User: The target is a Rad60/SUMO-like domain-containing protein from Linum: MAQPEDVEISSGDSGGAGPSQPMIALAIKGQDGEVLHFMVNIHKPIKKLLLNYCQKKLLDLKLLTFLINQRNFDHRKTPAELGLKDRELIVVVMTNYGG

The starting binder is a nanobody: QVQLQESGGGLVQAGGSLRLSCAASGYTVSTYFNGWYRQAPGKEREFVAAISSGGSTYYADSVKGRFTISRDNAKNTVYLQMNSLKPEDTAVYYCAASRGTYLSSLYWGQGTQVTVSS

Computed backbone of the complex, before any changes:
């Protein structure tokens, strides 16, 4: 079940005191050339981000391949476990399937 | 070709219910992802609910437990049952359809206004 838990913009912005939420910005670039940006909790499984992306664009996660530095990765891991940095880019393409 | 026509919007009191319908033609609803999105004045269009070709359902957190997406394959129609409506739900609601890929278009209906008064 997909959830948009990391609603962009974090309401705490105007507070300015931003201490220690473990949030980073990740970018997802699709084959259509559009780049969407998400603030994510580095301790939540990255699959939640990927599902949120698919919901936003009405795409089927099962038909897509997500890549970081041209490599596949385990969607059950968190950004922290994957070693992702702020502003990391995820590229998404259609999974090539010979018919 | 693919056409989507929403209906069922209107004015309703807070706490009330509405059922939106999206009559689809040019494709079979059970073979596509179908979704509902909404756009309030001054805001970006946001995801509300979707139903996959296999029947799995997805909801935005703001509507879970109050809204239910469903479909009637015989009538080729997708529904959004909206219960416990709040003024914050006021928006133009759009149905959308996609094969779930970048290789096909994302299709939109023209939208139906839902206004929830307090």
């Amino acid at each position: 079940m997909a959830q948009p838990e990391d609603v962009e913009i974090s309401s705490g912005d105007s507070g300015g005191a931003g201490p220690s939420q473990p949030m980073i910005a990740l970018a997802i670039k699709g084959q259509d050339g559009e780049v969407l940006h998400f603030m994510v909790n580095i301790h939540k499984p990255i699959k939640k981000l990927l599902l949120n992306y698919c919901q936003k664009k009405l795409l089927d996660l099962k038909l897509l391949t997500f890549l970081i530095n041209q490599r596949n990765f385990d969607h059950r891991k968190t950004p922290a476990e994957l070693g992702l940095k702020d502003r990391e880019l995820i590229v998404v393409v259609m999974t090539n399937y010979g018919g | 070709q693919v056409q989507l026509q929403e209906s069922g919007g209107g004015l309703v009191q807070a706490g009330g219910s509405l059922r939106l319908s999206c009559a689809a033609s040019g494709y079979t609803v059970s073979t596509y992802f179908n979704g509902w999105y909404r756009q309030a004045p001054g805001k970006e269009r946001e995801f509300v609910a979707a139903i996959s070709s296999g029947g799995s359902t997805y909801y935005a957190d703001s509507v879970k437990g109050r809204f239910t997406i469903s479909r009637d394959n015989a009538k080729n129609t997708v529904y959004l049952q909206m219960n416990s409506l709040k003024p914050e739900d006021t928006a133009v609601y759009y149905c959308a359809a996609s094969r779930g890929t970048y290789l096909s278009s994302l299709y939109w209906g023209q939208g139906t206004q839902v206004t929830v008064s307090s």

How does it sit on the target?

Advisor: Every structure and binding outcome here is computed, and nothing is measured. Numbering runs sequentially along each chain, following no antibody scheme.

Binder residues F33, S98 and L106 gather around target L58. In the CDR3 loop, G100 pairs backbones with target D60, while Y102 lies against a patch including target L59, L64, V92 and M94. Framework residues Y37 and F47 meet target Q55.

User: Binder G35 grazes target L58, and T101 rests on target M94. Does G35A with T101L leave affinity intact?

Advisor: No, predicted affinity drops sharply. No reliable pose emerges, so contacts cannot show which substitution is responsible.

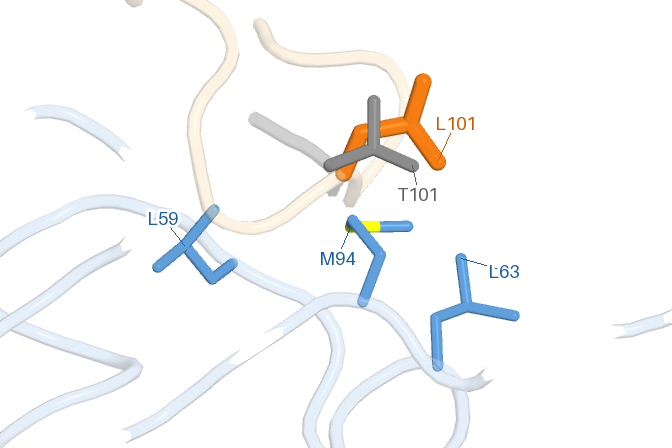
T101L overlaid on the earlier pose near target L59, L63 and M94, with the old side chain gray, the new orange and target residues blue. These views use one predicted model apiece and draw its polar contacts as dashes; the text follows the consensus of the predictions, so the two can differ.

User: Binder S98 and L106 touch target L58, and Y102 hydrogen-bonds to target Y53. Is it true that S98R, Y102F and L106I together would leave binding unaffected?

Advisor: No, predicted binding rises, making this mutant the incumbent, the design that substitutions build on. R98 hydrogen-bonds to the target's K57 backbone and lies against L58 and L59, while I106 touches K57 and L58. F102 loses the Y53 bond but keeps most of its patch. Broader packing around L58 may explain the gain, though no substitution is isolated.

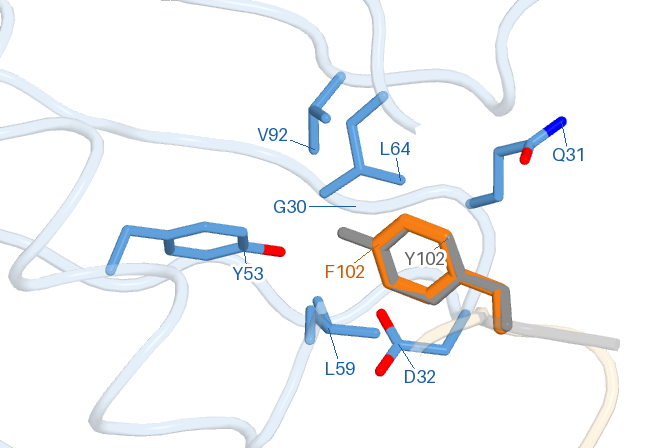
Y102F among target Q31, Y53, L59, L64 and V92.

User: Binder T101 now touches target L63 and M94, and G35 still skims L58. How do G35S and T101L affect the thermodynamic favourability of binding?

Advisor: It goes down steeply in the prediction, with no dependable pose. Crowding at binder position 35 is plausible, but T101L could equally be responsible.

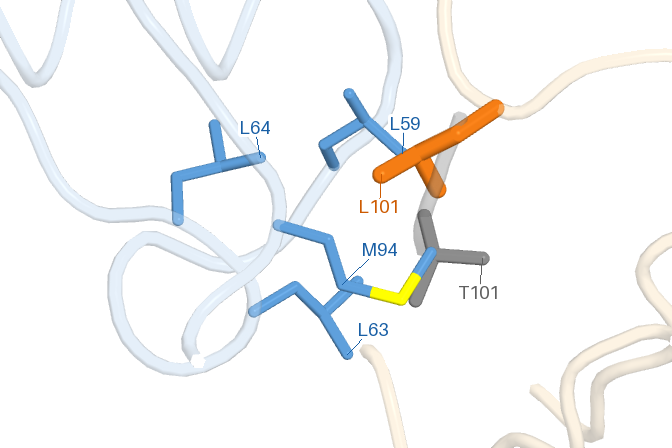
T101L beside target L59, L63, L64 and M94.

User: Binder G100 shares a backbone hydrogen bond with target D60. Is the G100Q mutant a poorer binder than the incumbent?

Advisor: No, it is predicted to bind better and becomes the incumbent. Q100 hydrogen-bonds to the backbones of target L58 and D60 and packs against L59 and L63. Glutamine probably suits this spot by combining reach with a polar tip. Binder T101 and L103 lose their packing, but Y37 gains contact with target L58, and binder S56 and Y58 bond to target K62 and D60, respectively.

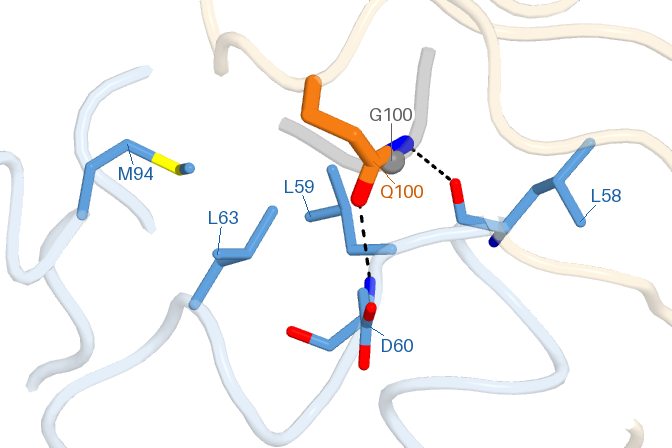
G100Q beside target L58, L59, D60 and L63.

User: Binder R98 and I106 contact target K57 and L58, while Q100 holds the neighbouring backbone. Characterise the binding outcome of R98N, Q100L and I106L.

Advisor: Predicted binding is severely impaired. N98 and L106 still reach target K57 and L58, but L100 only brushes M94. The pose moves, and binder F102 loses part of its patch. Leucine's side chain cannot hydrogen-bond, which may contribute.

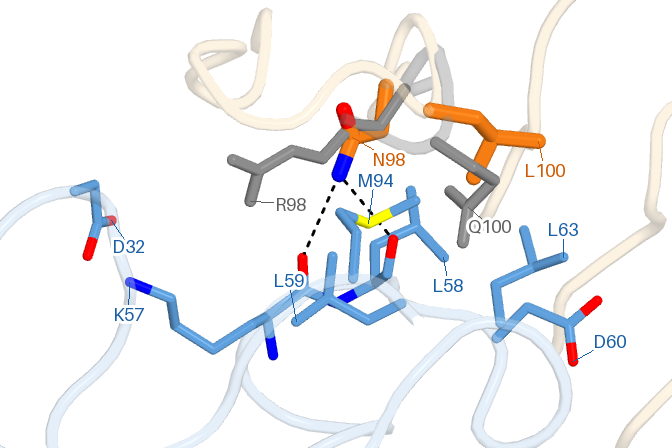
R98N and Q100L near target K57, L58, D60 and M94.

User: Binder Y58 hydrogen-bonds to target D60. Explain briefly how Y58W changes binding when joined by R98N and I106L, both beside target K57 and L58.

Advisor: The combination greatly erodes modelled binding. W58 finds no lasting contact, although N98 and L106 keep touching target K57 and L58. The pose shifts, costing binder S56 its bond and F102 some packing. Both mutants carrying R98N and I106L shift, hinting that this pair unsettles CDR3.

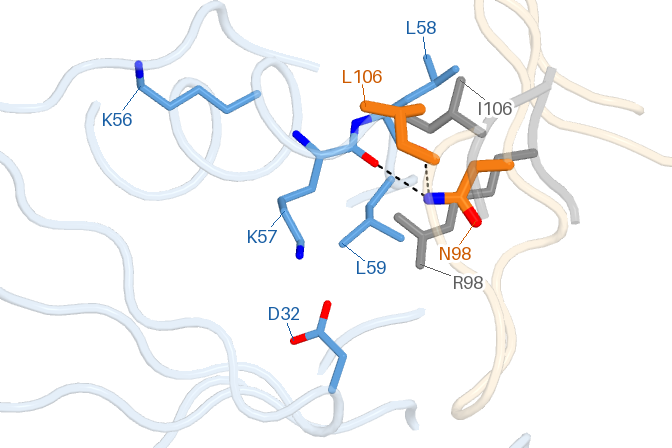
R98N and I106L near target K57, L58 and L59.

User: Binder Q100 bonds to target L58 and D60, and F102 covers the patch around L59 and V92. Does Q100N with F102V leave affinity intact?

Advisor: No, computed affinity falls a long way. N100 merely grazes target L63 and M94, and V102 keeps only Q31 and L59, though binder L103 gains Q31. Both new side chains may be too short to preserve the old contacts.

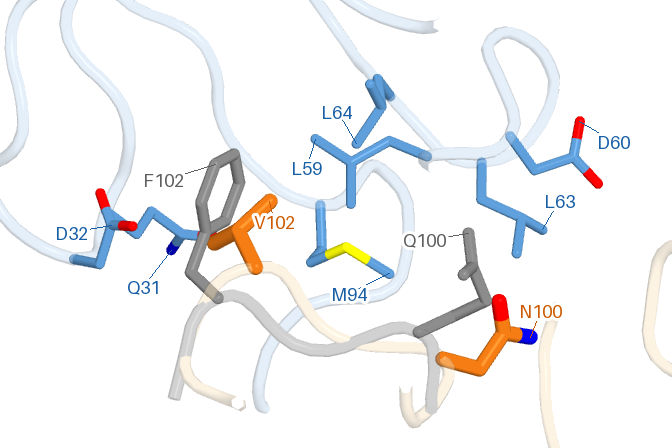
F102V and Q100N near target Q31, L59, L63 and M94.

User: Binder R98 lies along target K57 to L59, and F102 covers its patch. Is it true that R98G with F102Y would leave binding unaffected?

Advisor: No, predicted binding drops heavily. In an altered pose, G98 scarcely reaches target L58 and Y102 has no stable contact. Tyrosine fits that patch in the starting design, so losing arginine is the likelier cause.

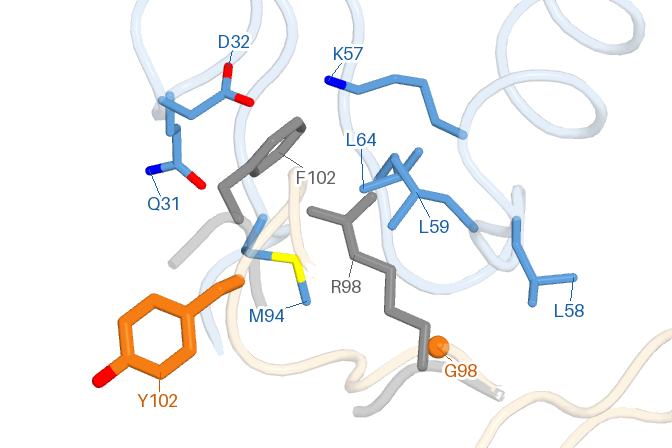
F102Y and R98G near target Q31, K57, L58 and L59.

User: Binder T28 has no regular target contact, unlike R98 and F102, which both touch L59. How do T28S, R98D and F102Y affect the favourability of binding?

Advisor: It is predicted to go far down, and no credible pose remains. Aspartate may be too short and polar to replace arginine against the target's leucines, but its effect is not isolated.

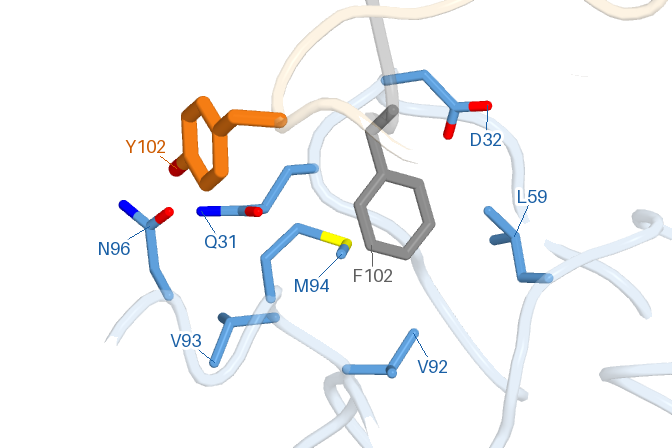
F102Y superimposed on the earlier pose near target Q31, L59, V92 and M94.

User: Binder R98 bonds to the target's K57 backbone, and I106 touches K57 and L58. Is the mutant with R98L and I106M a poorer binder than the incumbent?

Advisor: Yes, a far poorer one by prediction, without a trustworthy pose. Hydrophobic bulk alone may not replace arginine's hydrogen bonding, though methionine could also fit badly.

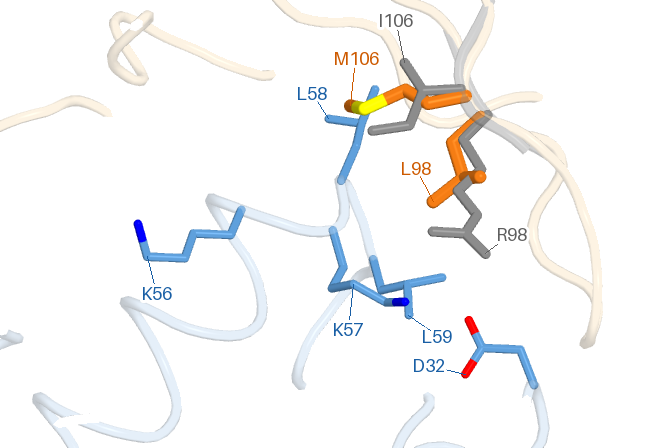
R98L and I106M overlaid on the earlier pose near target K57, L58 and L59.

User: Binder G35 only just reaches target L58. Characterise the binding outcome of G35Q alone.

Advisor: Modelled binding is badly impaired, and the nanobody has no convincing placement. This single substitution suggests there is little room for a side chain here.

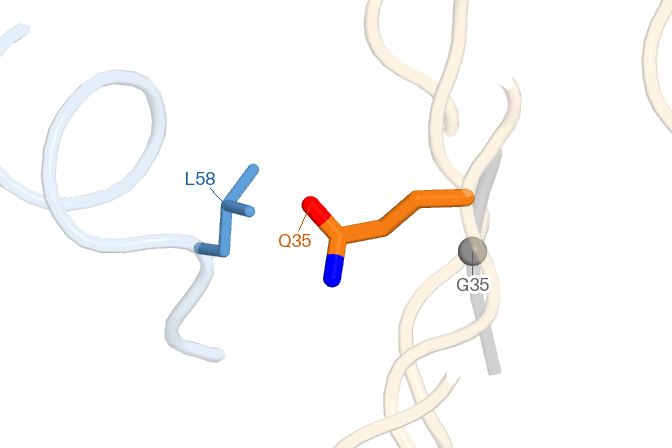
G35Q beside target L58.

User: Binder A96 also skims target L58. Explain briefly how A96Y changes binding.

Advisor: It strongly erodes predicted binding. Y96 packs against target L58, but the nanobody moves. Binder S52, S53 and G54 gain contact with target D60 while F33 loses it, and Y37 releases target Q55 and L58. The large ring probably pushes the partners out of register.

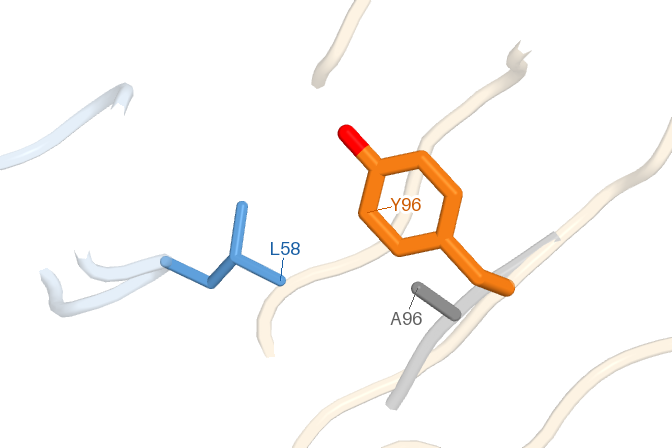
A96Y beside target L58.

User: Binder R98 bonds to the target's K57 backbone and touches L58 and L59. Does the reversion R98S leave affinity intact?

Advisor: No, expected affinity drops. S98 touches target L58 and bonds to its backbone, but misses K57 and L59. Arginine's reach apparently outweighs the cost of a positive charge near K57.

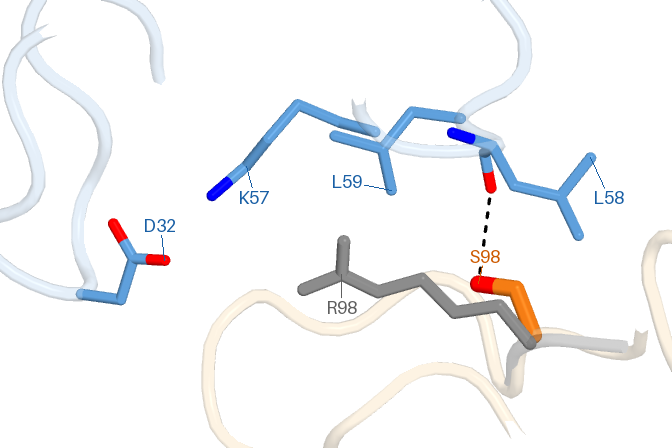
R98S near target K57, L58 and L59.

User: Binder F33 rests on target L58, L59 and D60, and binder Y58 bonds to D60. Is it true that F33M with Y58N would leave binding unaffected?

Advisor: No, predicted binding rises, and this mutant becomes the incumbent. M33 keeps the same partners, while N58 hydrogen-bonds to target Q55. Flexible methionine may fit more comfortably, or the new bond may help; their contributions cannot be separated.

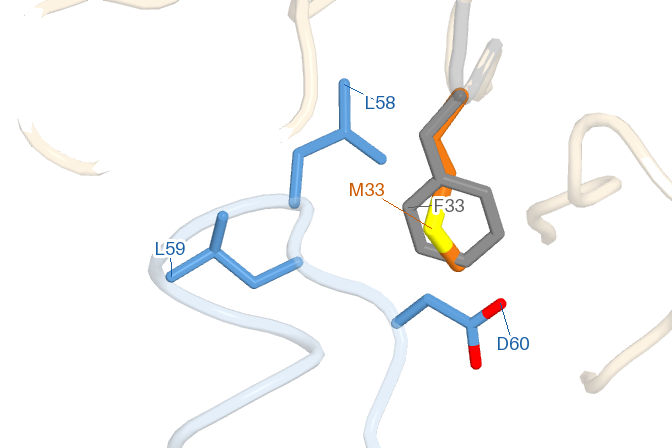
F33M against target L58, L59 and D60.

User: Binder A96 brushes target L58, and R98 spans K57 to L59. How do A96F and R98Q affect the favourability of binding?

Advisor: Computed favourability goes down sharply, leaving no reliable pose. A ring at position 96 may again crowd target L58, with the loss of arginine possibly adding to the cost.

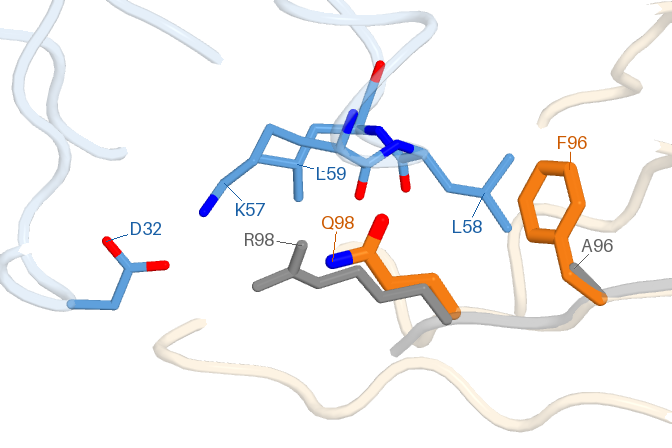
R98Q and A96F placed on the earlier pose near target K57, L58 and L59.

User: Binder S56 hydrogen-bonds to target K62. Is the S56R mutant a poorer binder than the incumbent?

Advisor: No, it is predicted to be roughly equivalent, so the incumbent stays. R56 forms a salt bridge with target D60 but also lies against positively charged K62. Attraction and repulsion may cancel.

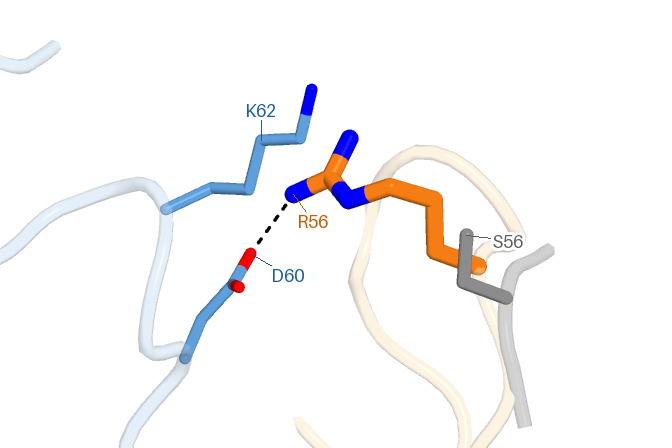
S56R near target D60 and K62.

User: Binder G35 remains at the edge of target L58. Characterise the binding outcome of G35N.

Advisor: Predicted binding is greatly impaired. N35 packs against target L58, and binder I106 loses target K57. These small changes hardly explain so large a drop, though it fits a need for glycine's size or backbone freedom.

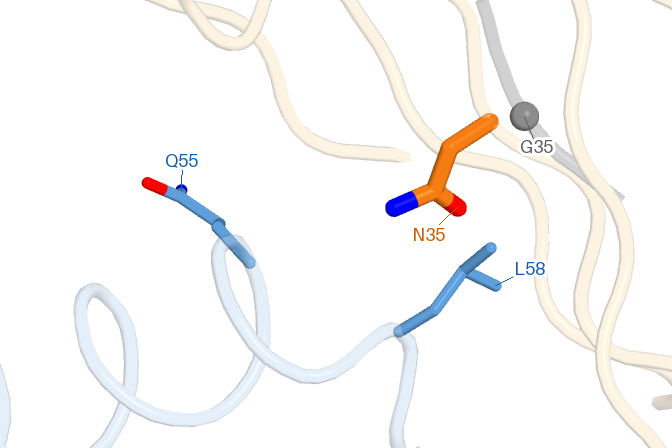
G35N near target Q55 and L58.

User: Binder G35 and S52 graze target L58 and D60, respectively, and F102 covers its patch. Explain briefly how G35N, S52L and F102M change binding.

Advisor: They severely erode modelled binding. N35 and L52 press closer to those partners, M102 covers less of the patch, and binder L103 gains target D32. Binder S56 and N58 lose their hydrogen bonds. G35N alone could account for a large drop, so the other substitutions are hard to judge.

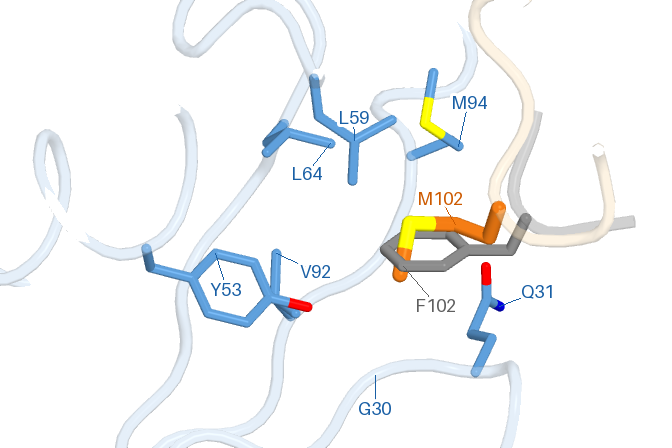
F102M among target G30, Q31, L59 and M94.

User: Binder S56 bonds to target K62, Y59 skims Q55, and F102 touches the patch including V92 and M94. Do S56F, Y59R and F102P leave affinity intact?

Advisor: Yes, predicted affinity is about the same, and the incumbent stays. F56 only grazes target K62, and R59 still skims Q55. P102 touches target Q31, M94 and Y97, and binder T101 also reaches Y97. This new packing may offset the lost aromatic ring.

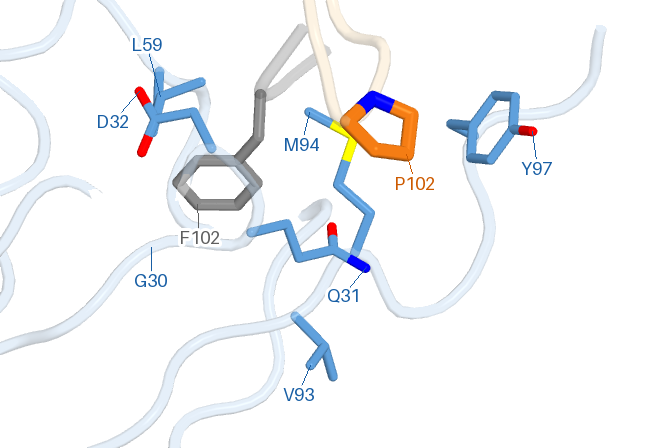
F102P near target Q31, M94 and Y97.

User: Which design is best overall?

Advisor: The one carrying F33M, Y58N, S98R, G100Q, Y102F and L106I, which has a confidently modelled interface and is predicted to bind far better than the start: QVQLQESGGGLVQAGGSLRLSCAASGYTVSTYMNGWYRQAPGKEREFVAAISSGGSTNYADSVKGRFTISRDNAKNTVYLQMNSLKPEDTAVYYCAARRQTFLSSIYWGQGTQVTVSS

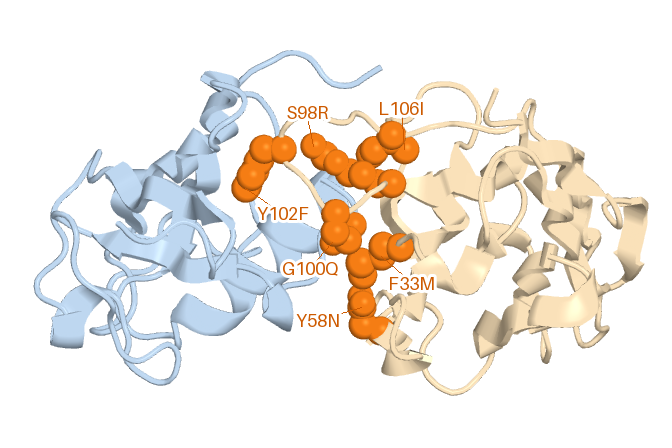
The final complex, with the target pale blue, the binder pale orange and side chains that differ from the start as orange spheres.

User: What does this target want from a binder?

Advisor: The predictions favour long side chains with polar tips that lie against the target's K57 to D60 stretch and hydrogen-bond to its backbone. Binder R98 and Q100 do this, and single substitutions support both.

Hydrophobic M33 and I106 flank target L58, while binder Y37, F47 and N58 hold target Q55 through packing and hydrogen bonds. Binder F102 covers the largely hydrophobic patch around target L59, L64 and V92, although proline is tolerated in one combination. Support for M33, N58, F102 and I106 comes only from grouped substitutions.

The predictions disfavour shortening R98 or Q100, and an added salt bridge to target D60 brings no clear gain beside K62. They also favour keeping glycine at binder position 35 and avoiding a ring in place of A96, probably to leave room for target L58.